Q: The target is a GNAT family acetyltransferase from Actinomycetaceae, and the binder is a 124-residue nanobody.

Target sequence: MTKRSVRPARLSDLNAIAALAQESFTEIFDACALPIDHPLRGHVLGSTRQLWERTLSTQGKNADSGHTFVALEGESPVGLISIISAPVQSLELGQAKEIPAGVEVTTLYVHRSFRRSGHGSRLLAAIVDTLQPASLRMWLAPEDTLMLRFLQGSGFLPAGLKRSFMFDEALQVRRDEHLWWALRS

Starting nanobody: QVQLVESGGGMVQPGGSLRLSCAASGFTIEDYWMAWVRRAPGKGPEWVSTILPLSDYTYYADSVKGRFTISRDNAKNTLYLQMNSLKPEDTALYYCARSHPFTPLRGTDGIAYWGQGTQVTVSS

The predicted pose of the binder on its target:
């Protein structure tokens, strides 16, 4: 049987991480119908490897104090999670007053061929077990229904906050995301 | 500690020019989506311009296209906004803004960090 595990990312994972990150951005651009020849695709995808190389080479030295883990199918990285420290977040609508300081998931991606194998849950558990954060949060587009169901099943609740990215104003290509959060239990 | 310090604001007549600077510390600006945002008196924040990490790709709000140019100097870890053909409507407090890691930045919601701002006043 194929062994499945999660561990901290290493610089030797760079090729696999860059490919996964590029697939993740491609899915985002496809979901909002950004034209295939749009220059933003080339600029984002073209810079991904160098950006990840810098990130993996300087882990623990940046003011943000980021962490990255990889999910393994055997010895092959097939998924990643990356987080940053996140401060207390005020919630204005008078329901819950604030999200306590904790972590924000900036990337959670599993290769589409390996999504039914528990890699997402192992990645999230590794963050919780390793860092024991008081809270977790993640921005998610409402059309990402698989990730939405995963977050709901993991105990995340909507925070009532929204953000928008306008990738092309003339073409009205945008991505709306809503904040989801959980307390560590 | 992430810090963004804007400077270069001032008073100019309509049609004049200014160059704003944003000195960044605690991170490498080339690695982030960086933006300029402004707040006019009595109004909410308005996104002005963005530059991509590791790239010269830039984009602008329609109200400033052709007049403003965002740029950065990676050696000085400094972001710039060259503002030409200034109008009274450009009067605002101008902020430098940084994204979260690996996160696109356009618009004003979800900005991770911004500075104290520098005042630009355009009047006859």
């Amino acid at each position: 049987m194929t062994k499945r595990s999660v561990r901290p990312a290493r610089l030797s994972d760079l090729n696999a991480i860059a490919a996964l990150a590029q697939e993740s951005f491609t899915e985002i651009f496809d979901a909002c119908a950004l034209p295939i020849d749009h220059p933003l695709r080339g600029h984002v995808l073209g810079s991904t490897r160098q950006l990840w190389e810098r990130t993996l080479s300087t882990q623990g030295k940046n003011a943000d104090s980021g962490h990255t883990f990889v999910a393994l199918e055997g010895e092959s990285p097939v998924g990643l999670i990356s987080i940053i420290s996140a401060p207390v977040q005020s919630l204005e609508l008078g329901q819950a007053k604030e999200i306590p300081a904790g972590v924000e998931v900036t990337t959670l991606y599993v290769h589409r061929s390996f999504r039914r194998s528990g890699h997402g849950s192992r990645l999230l558990a590794a963050i919780v077990d390793t860092l024991q954060p008081a809270s977790l949060r993640m921005w998610l587009a409402p059309e990402d229904t698989l990730m939405l169901r995963f977050l709901q099943g993991s105990g995340f609740l909507p925070a009532g906050l929204k953000r928008s990215f306008m990738f092309d104003e003339a073409l009205q290509v945008r991505r709306d995301e809503h904040l989801w959060w959980a307390l560590r239990s | 500690q992430v810090q963004l310090v804007e400077s270069g604001g001032g008073m100019v007549q309509p049609g004049g020019s200014l160059r704003l600077s944003c000195a960044a510390s605690g991170f490498t600006i080339e690695d982030y989506w960086m933006a300029w945002v402004r707040r006019a008196p009595g109004k909410g924040p308005e996104w002005v311009s963005t530059i991509l990490p590791l790239s010269d790709y830039t984009y602008y709000a329609d109200s400033v296209k052709g007049r403003f140019t965002i740029s950065r100097d990676n050696a000085k870890n400094t972001l710039y906004l060259q503002m030409n053909s200034l109008k009274p409507e450009d009067t605002a407090l101008y902020y430098c803004a940084r994204s979260h890691p690996f996160t696109p930045l356009r618009g004003t919601d979800g900005i991770a960090y911004w500075g104290q701002g520098t005042q630009v006043t355009v009047s006859s």

How does this design sit on the target?

A: All structures and outcomes here are predicted, and none comes from measurement. Numbering runs sequentially along each chain, without an antibody scheme. In CDR1, Glu30 and Asp31 form salt bridges with target Arg54. CDR2 lies along a helical stretch, with Leu52 against target Leu40, Tyr57 against target Pro39, Leu40 and His43, and Leu54 against target Ser47, Gln50 and Leu51. In CDR3, Phe102 meets target Leu51, Trp52 and Thr55, while Pro104 rests on target Phe25, Phe165 and Phe167. Each variant is compared with the parent sequence, meaning the best design so far.

Q: What does T103S do in CDR3?

A: Predicted binding is stronger, and this variant becomes the parent sequence. Threonine packs against target Phe165, whereas serine, a methyl group smaller, only grazes target Phe25, Arg163 and Phe165. Elsewhere, binder Tyr59 gains contact with target Phe167, binder His100 reaches target Thr106, and binder Asp62 makes a backbone hydrogen bond with target Glu169, although binder Leu54 leaves target Ser47. The smaller side chain may let its surroundings settle closer.

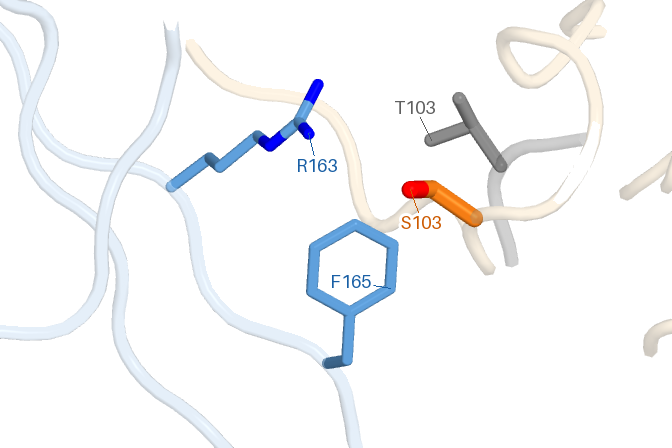
T103S beside target Arg163 and Phe165, with the old side chain gray, the new one orange and target residues blue. These views use one predicted model apiece and draw its polar contacts as dashes; the description keeps to bonds found in a majority of the models.

Q: How does L54F fare in CDR2?

A: It scores far below the parent sequence. Leucine lies against target Gln50, Leu51 and Arg54, but with phenylalanine the nanobody has no reliable placement. The ring may be hard to accommodate in this parent, though there are no new contacts to confirm that.

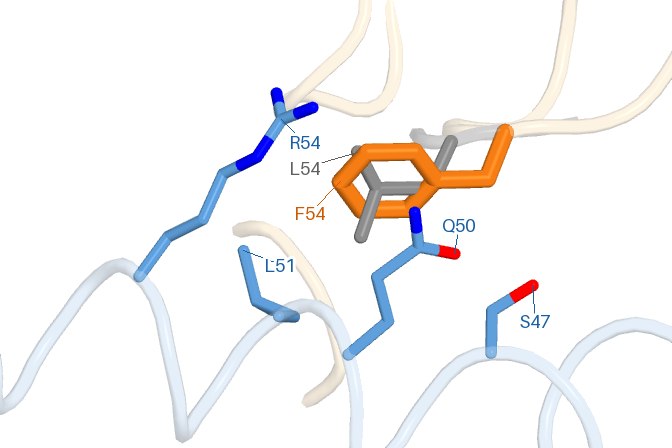
L54F with target Ser47, Gln50, Leu51 and Arg54.

Q: And glutamate at that position, L54E?

A: That is a large predicted loss. Glutamate keeps leucine's contacts with target Gln50 and Leu51 and forms a salt bridge with target Arg54, while the pose shifts. The charge pair looks attractive, but it may not repay the cost of drawing a carboxylate out of water into a place that held a hydrophobic group.

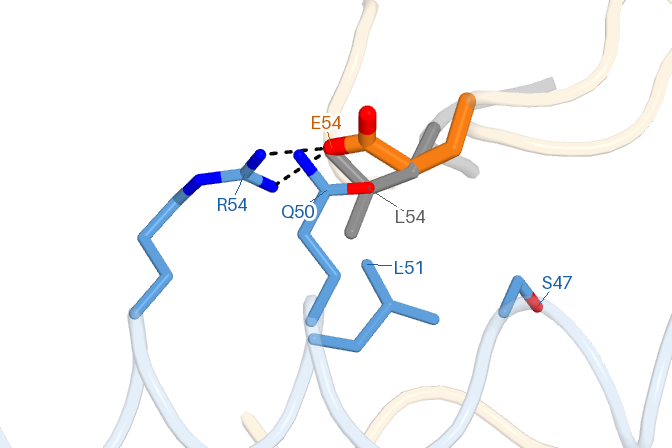
L54E near target Ser47, Gln50, Leu51 and Arg54.

Q: What about Y57Q, also in CDR2?

A: Predicted binding is much weaker. The tyrosine ring covers target Pro39, Leu40 and His43, and no dependable pose emerges with glutamine. A flexible, polar side chain probably cannot replace that broad packing surface.

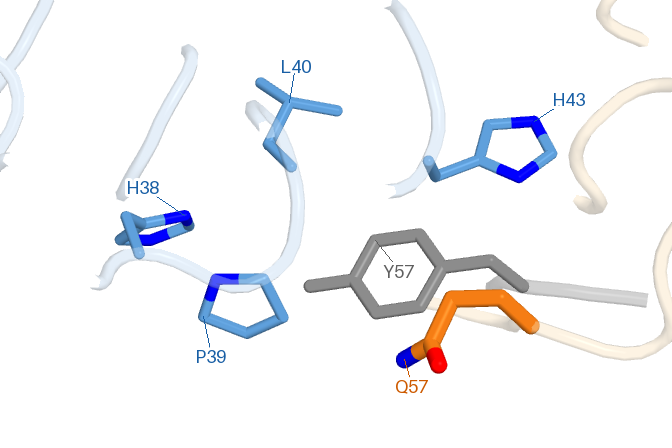
Y57Q beside target His38, Pro39, Leu40 and His43.

Q: What happens with Y32N in CDR1?

A: The variant is inferior by the score. Tyrosine only brushes target Asp64, while asparagine hydrogen-bonds to target Arg54. The nanobody moves, and its Phe102 picks up target Phe29 and Phe167. However, binder Glu30 loses its salt bridge to target Arg54, and binder His100 leaves target Ile84 and Thr106. Those losses plausibly outweigh the new contacts.

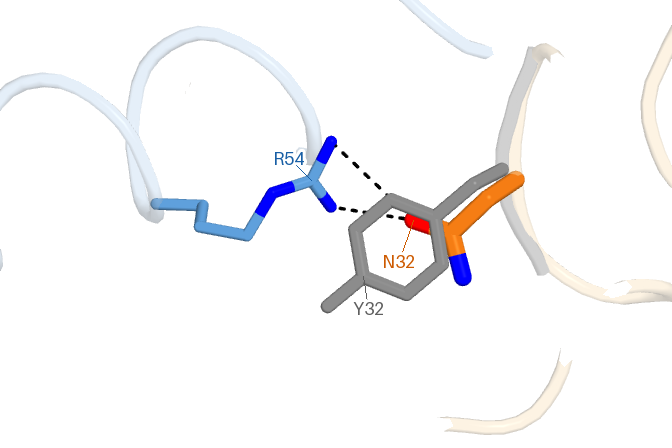
Y32N and target Arg54, with the old binder laid onto the new pose.

Q: How does histidine do in CDR2, as Y57H?

A: It falls far below the parent sequence in score. No convincing arrangement replaces tyrosine's packing on target Pro39, Leu40 and His43. Histidine is aromatic but smaller and more polar, so a ring alone seems insufficient here.

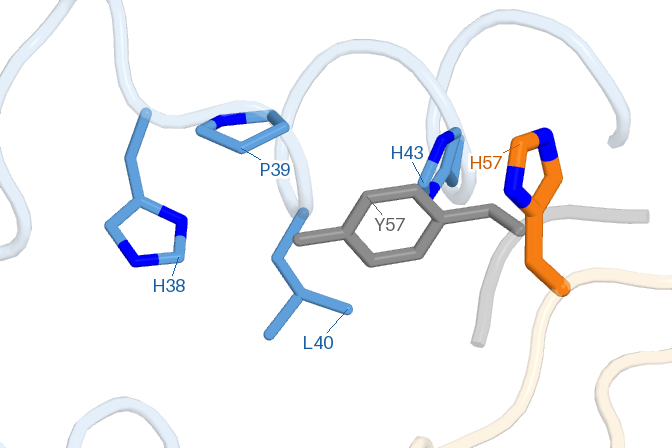
Y57H with target His38, Pro39, Leu40 and His43.

Q: What does P104F do in CDR3?

A: It brings a predicted loss. Proline touches target Phe165 and Phe167 in this parent, and phenylalanine instead touches target Phe25 and Phe167. Binder Tyr59 also loses target Phe167, and binder Phe102 loses target Leu51. An aromatic group suits these neighbours chemically, but its bulk, or the removal of proline's backbone restraint, may disturb the loop.

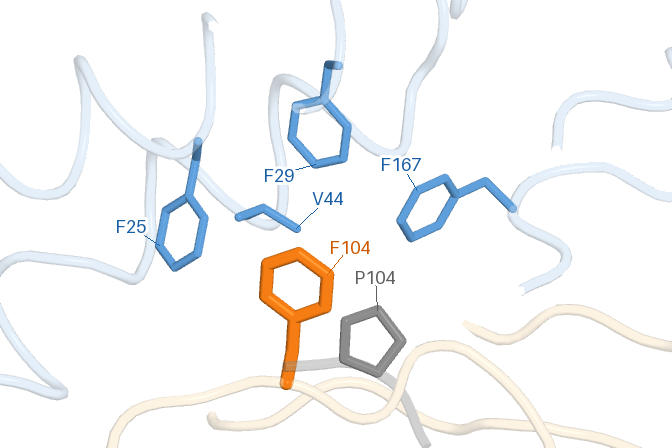
P104F among target Phe25, Phe29, Val44 and Phe167, with the old binder overlaid on the new pose.

Q: And F102Q in the same loop?

A: Binding is predicted to be weaker. Phenylalanine sits against target Leu51 and Trp52, whereas glutamine contacts target Trp52 and Thr55. Binder Arg106 also ends up near target Arg163, another positive charge. Reduced hydrophobic packing and that repulsion could both contribute.

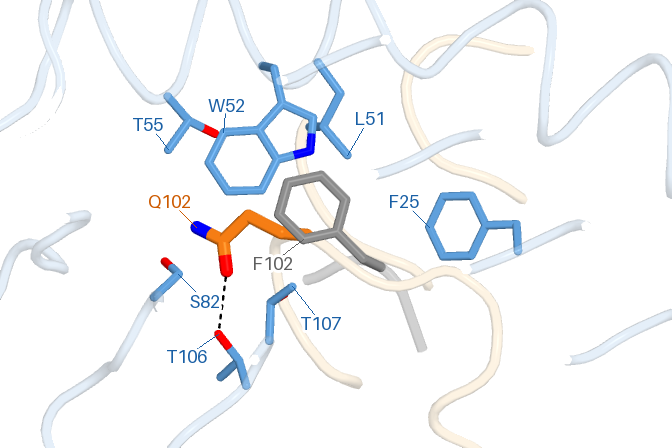
F102Q with nearby target residues, including Leu51, Trp52 and Thr55.

Q: What comes of L52I in CDR2?

A: This is a predicted gain, so the parent sequence now carries L52I with T103S. Leucine contacts target Leu40, His43 and Val44, and isoleucine retains the latter two as the pose shifts. Binder Trp33 gains target Phe167 and binder Tyr113 gains target Pro87. Meanwhile, binder His100 leaves target Ile84, and binder Phe102 leaves target Leu51 and Trp52. Branching closer to the backbone may favor a better overall seating, but the local contacts alone do not explain the gain.

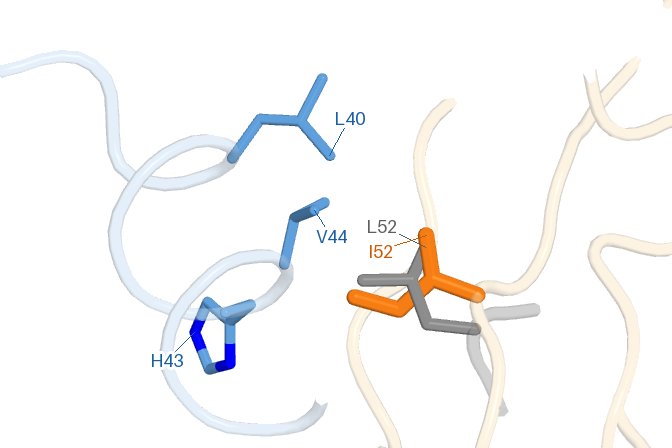
L52I against target Leu40, His43 and Val44.

Q: How does P104I in CDR3 compare with that parent?

A: It scores below it. Pro104 now has no persistent target contact, and isoleucine merely skims target Ser164. Binder Tyr113 loses its contact with target Pro87. This suggests that proline matters through the shape of the loop.

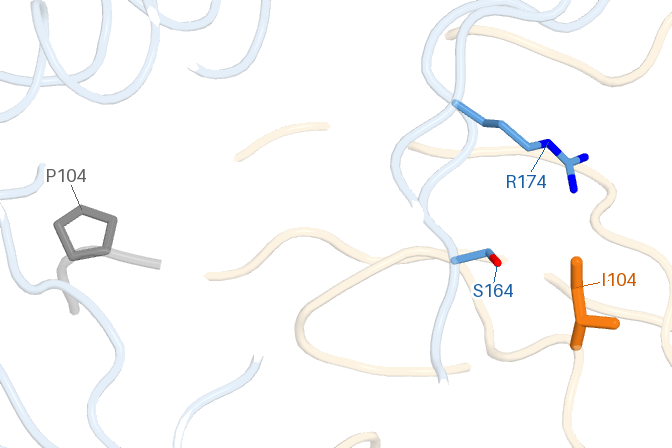
P104I near target Ser164 and Arg174, with the old binder laid onto the new pose.

Q: And P104F on this parent?

A: Predicted binding is weaker here too. Where proline has no stable partner, phenylalanine reaches target Phe25, Ile28, Phe165 and Phe167. Yet the pose changes, and binder Tyr113 again parts from target Pro87. The added hydrophobic contact apparently fails to compensate for altering the loop.

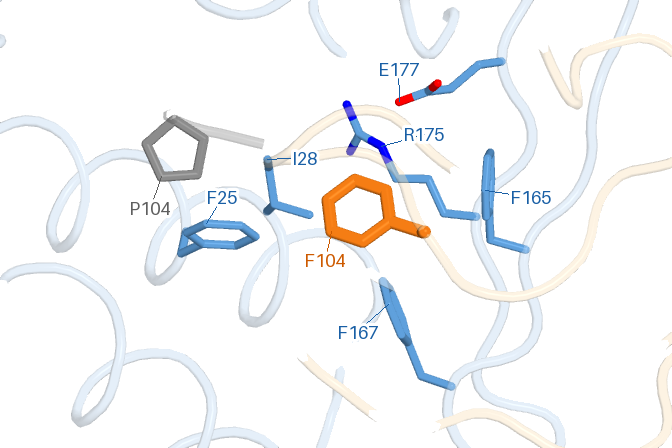
P104F among target Phe25, Ile28, Phe165 and Phe167, with the old binder overlaid on the new pose.

Q: What about I111N, further along CDR3?

A: The score is essentially unchanged, and the substitution is not kept. Isoleucine makes no lasting target contact, and asparagine only grazes target Trp139 and Arg163. A position at the margin of the interface may accept either polarity.

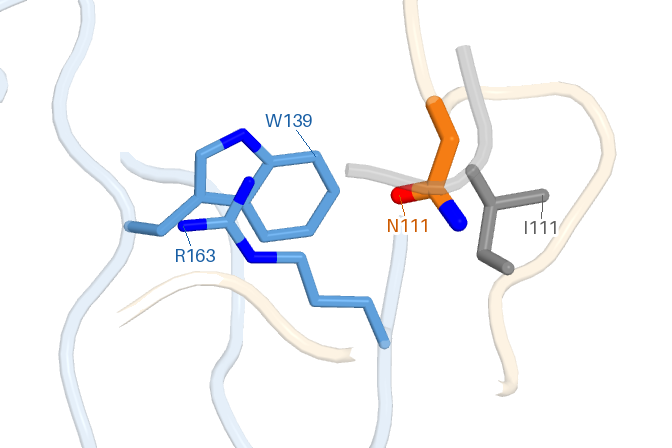
I111N beside target Trp139 and Arg163.

Q: What does L54F do now that the binder has Ile52?

A: It scores about level with the parent sequence, which keeps leucine. Both side chains contact target Gln50, Leu51 and Arg54. Binder Pro53 trades packing on target Leu51 for a backbone hydrogen bond to target Ser47. The same substitution is a large predicted loss with Leu52, so the seating that accompanies Ile52 may make room for the ring.

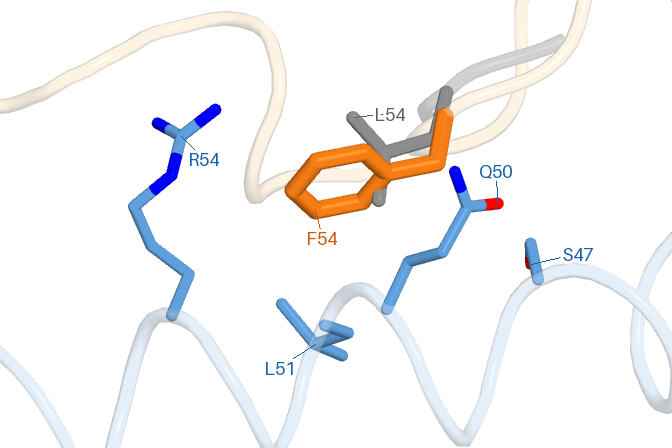
L54F alongside target Ser47, Gln50, Leu51 and Arg54.

Q: How does Y57I fare in CDR2?

A: By the score, it is far inferior. Tyrosine still covers target Pro39, Leu40 and His43 in the parent, while the isoleucine variant cannot be placed with confidence. Together with glutamine and histidine, this suggests that the patch favors a large, flat ring and that hydrophobicity alone is not enough.

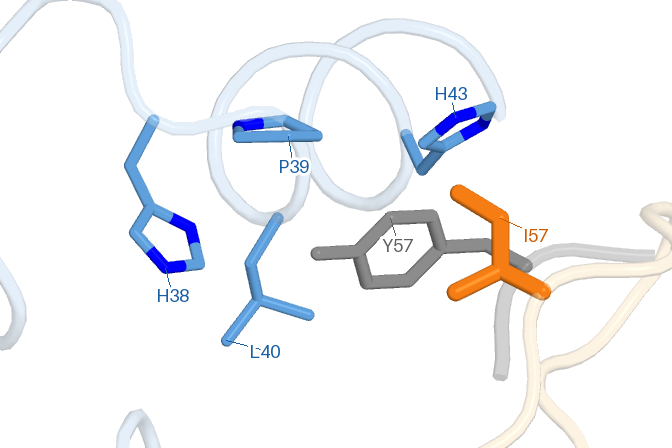
Y57I near target His38, Pro39, Leu40 and His43.

Q: What does F102Y do in CDR3?

A: Predicted binding is about the same, so phenylalanine stays. In this parent it contacts target Phe25 and Ile28, whereas tyrosine contacts target Phe25 and Trp52. Given the loss with glutamine in the earlier parent, the ring seems to be the useful feature, with an added hydroxyl tolerated.

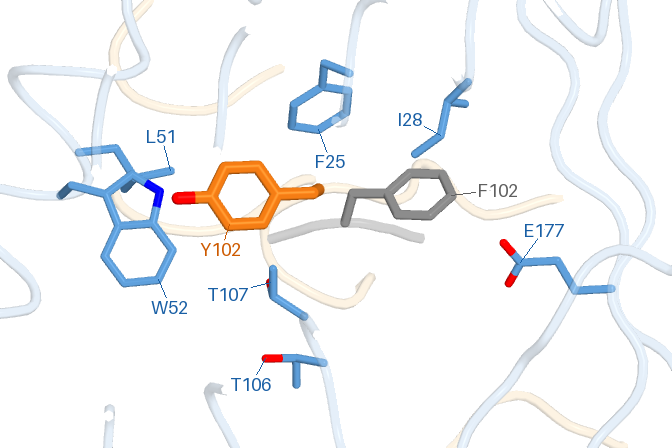
F102Y with surrounding target residues, including Phe25, Ile28 and Trp52.

Q: And Y59F in CDR2?

A: The result is a predicted loss. Tyrosine hydrogen-bonds to the backbone of target Met166 and lies against target Phe167. Phenylalanine keeps the latter contact and adds target Leu40, but cannot make the bond. The pose shifts, binder Trp33 loses target Leu40 and Phe167, and binder Trp47 loses target Met166. The hydroxyl probably helps hold this group of aromatic residues in register.

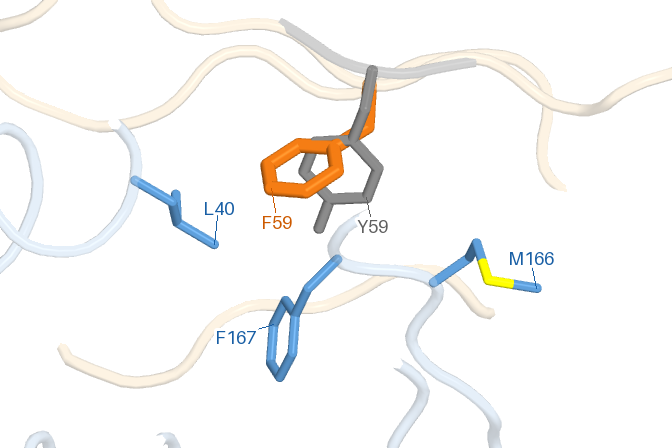
Y59F with target Leu40, Met166 and Phe167, the old binder laid onto the new pose.

Q: What happens with I52W in CDR2?

A: Predicted binding is far weaker, and isoleucine stays. It fits against target His43 and Val44, whereas tryptophan yields no trustworthy pose. The double ring is probably too large for a space that accepts leucine or isoleucine.

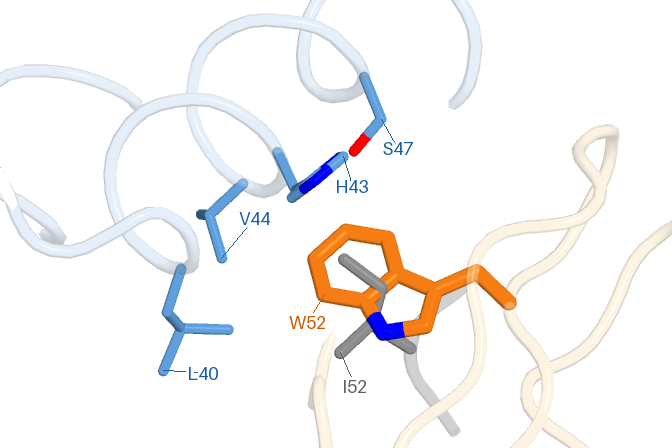
I52W beside target Leu40, His43, Val44 and Ser47.

Q: Which design is best overall?

A: The nanobody carrying T103S and L52I scores far above the starting design, and its predicted interface is moderately confident.

Final sequence: QVQLVESGGGMVQPGGSLRLSCAASGFTIEDYWMAWVRRAPGKGPEWVSTIIPLSDYTYYADSVKGRFTISRDNAKNTLYLQMNSLKPEDTALYYCARSHPFSPLRGTDGIAYWGQGTQVTVSS

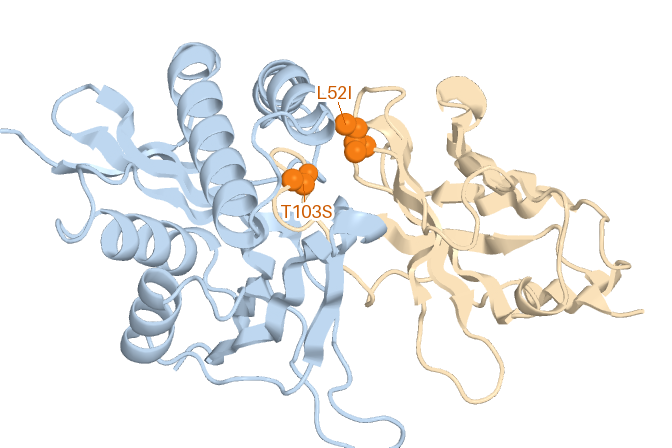
The final complex, with the target pale blue, the binder pale orange, and the side chains from L52I and T103S as orange spheres.

Q: What does this target want from a binder?

A: The predictions favor hydrophobic packing along the target's helical stretch from Pro39 to Arg54. On the binder, that means tyrosine at 57, a compact branched isoleucine at 52, and leucine at 54, where phenylalanine is tolerated only in the Ile52 background. Binder Asp31 adds a salt bridge to target Arg54.

Around target Met166 and Phe167, they favor binder Tyr59 with its hydroxyl, accompanied by Trp33 and Trp47. In CDR3, they favor an aromatic ring at 102 near target Phe25, a small serine at 103 and proline at 104. Binder Tyr32 is also preferred to asparagine despite its light contact.

On the binder, the predictions argue against glutamine, histidine or isoleucine at 57, tryptophan at 52, glutamate at 54, phenylalanine at 59, glutamine at 102 and bulky replacements for Pro104. A new salt bridge, hydrogen bond or hydrophobic contact can accompany weaker predicted binding, so each needs weighing against what changes across the rest of the interface.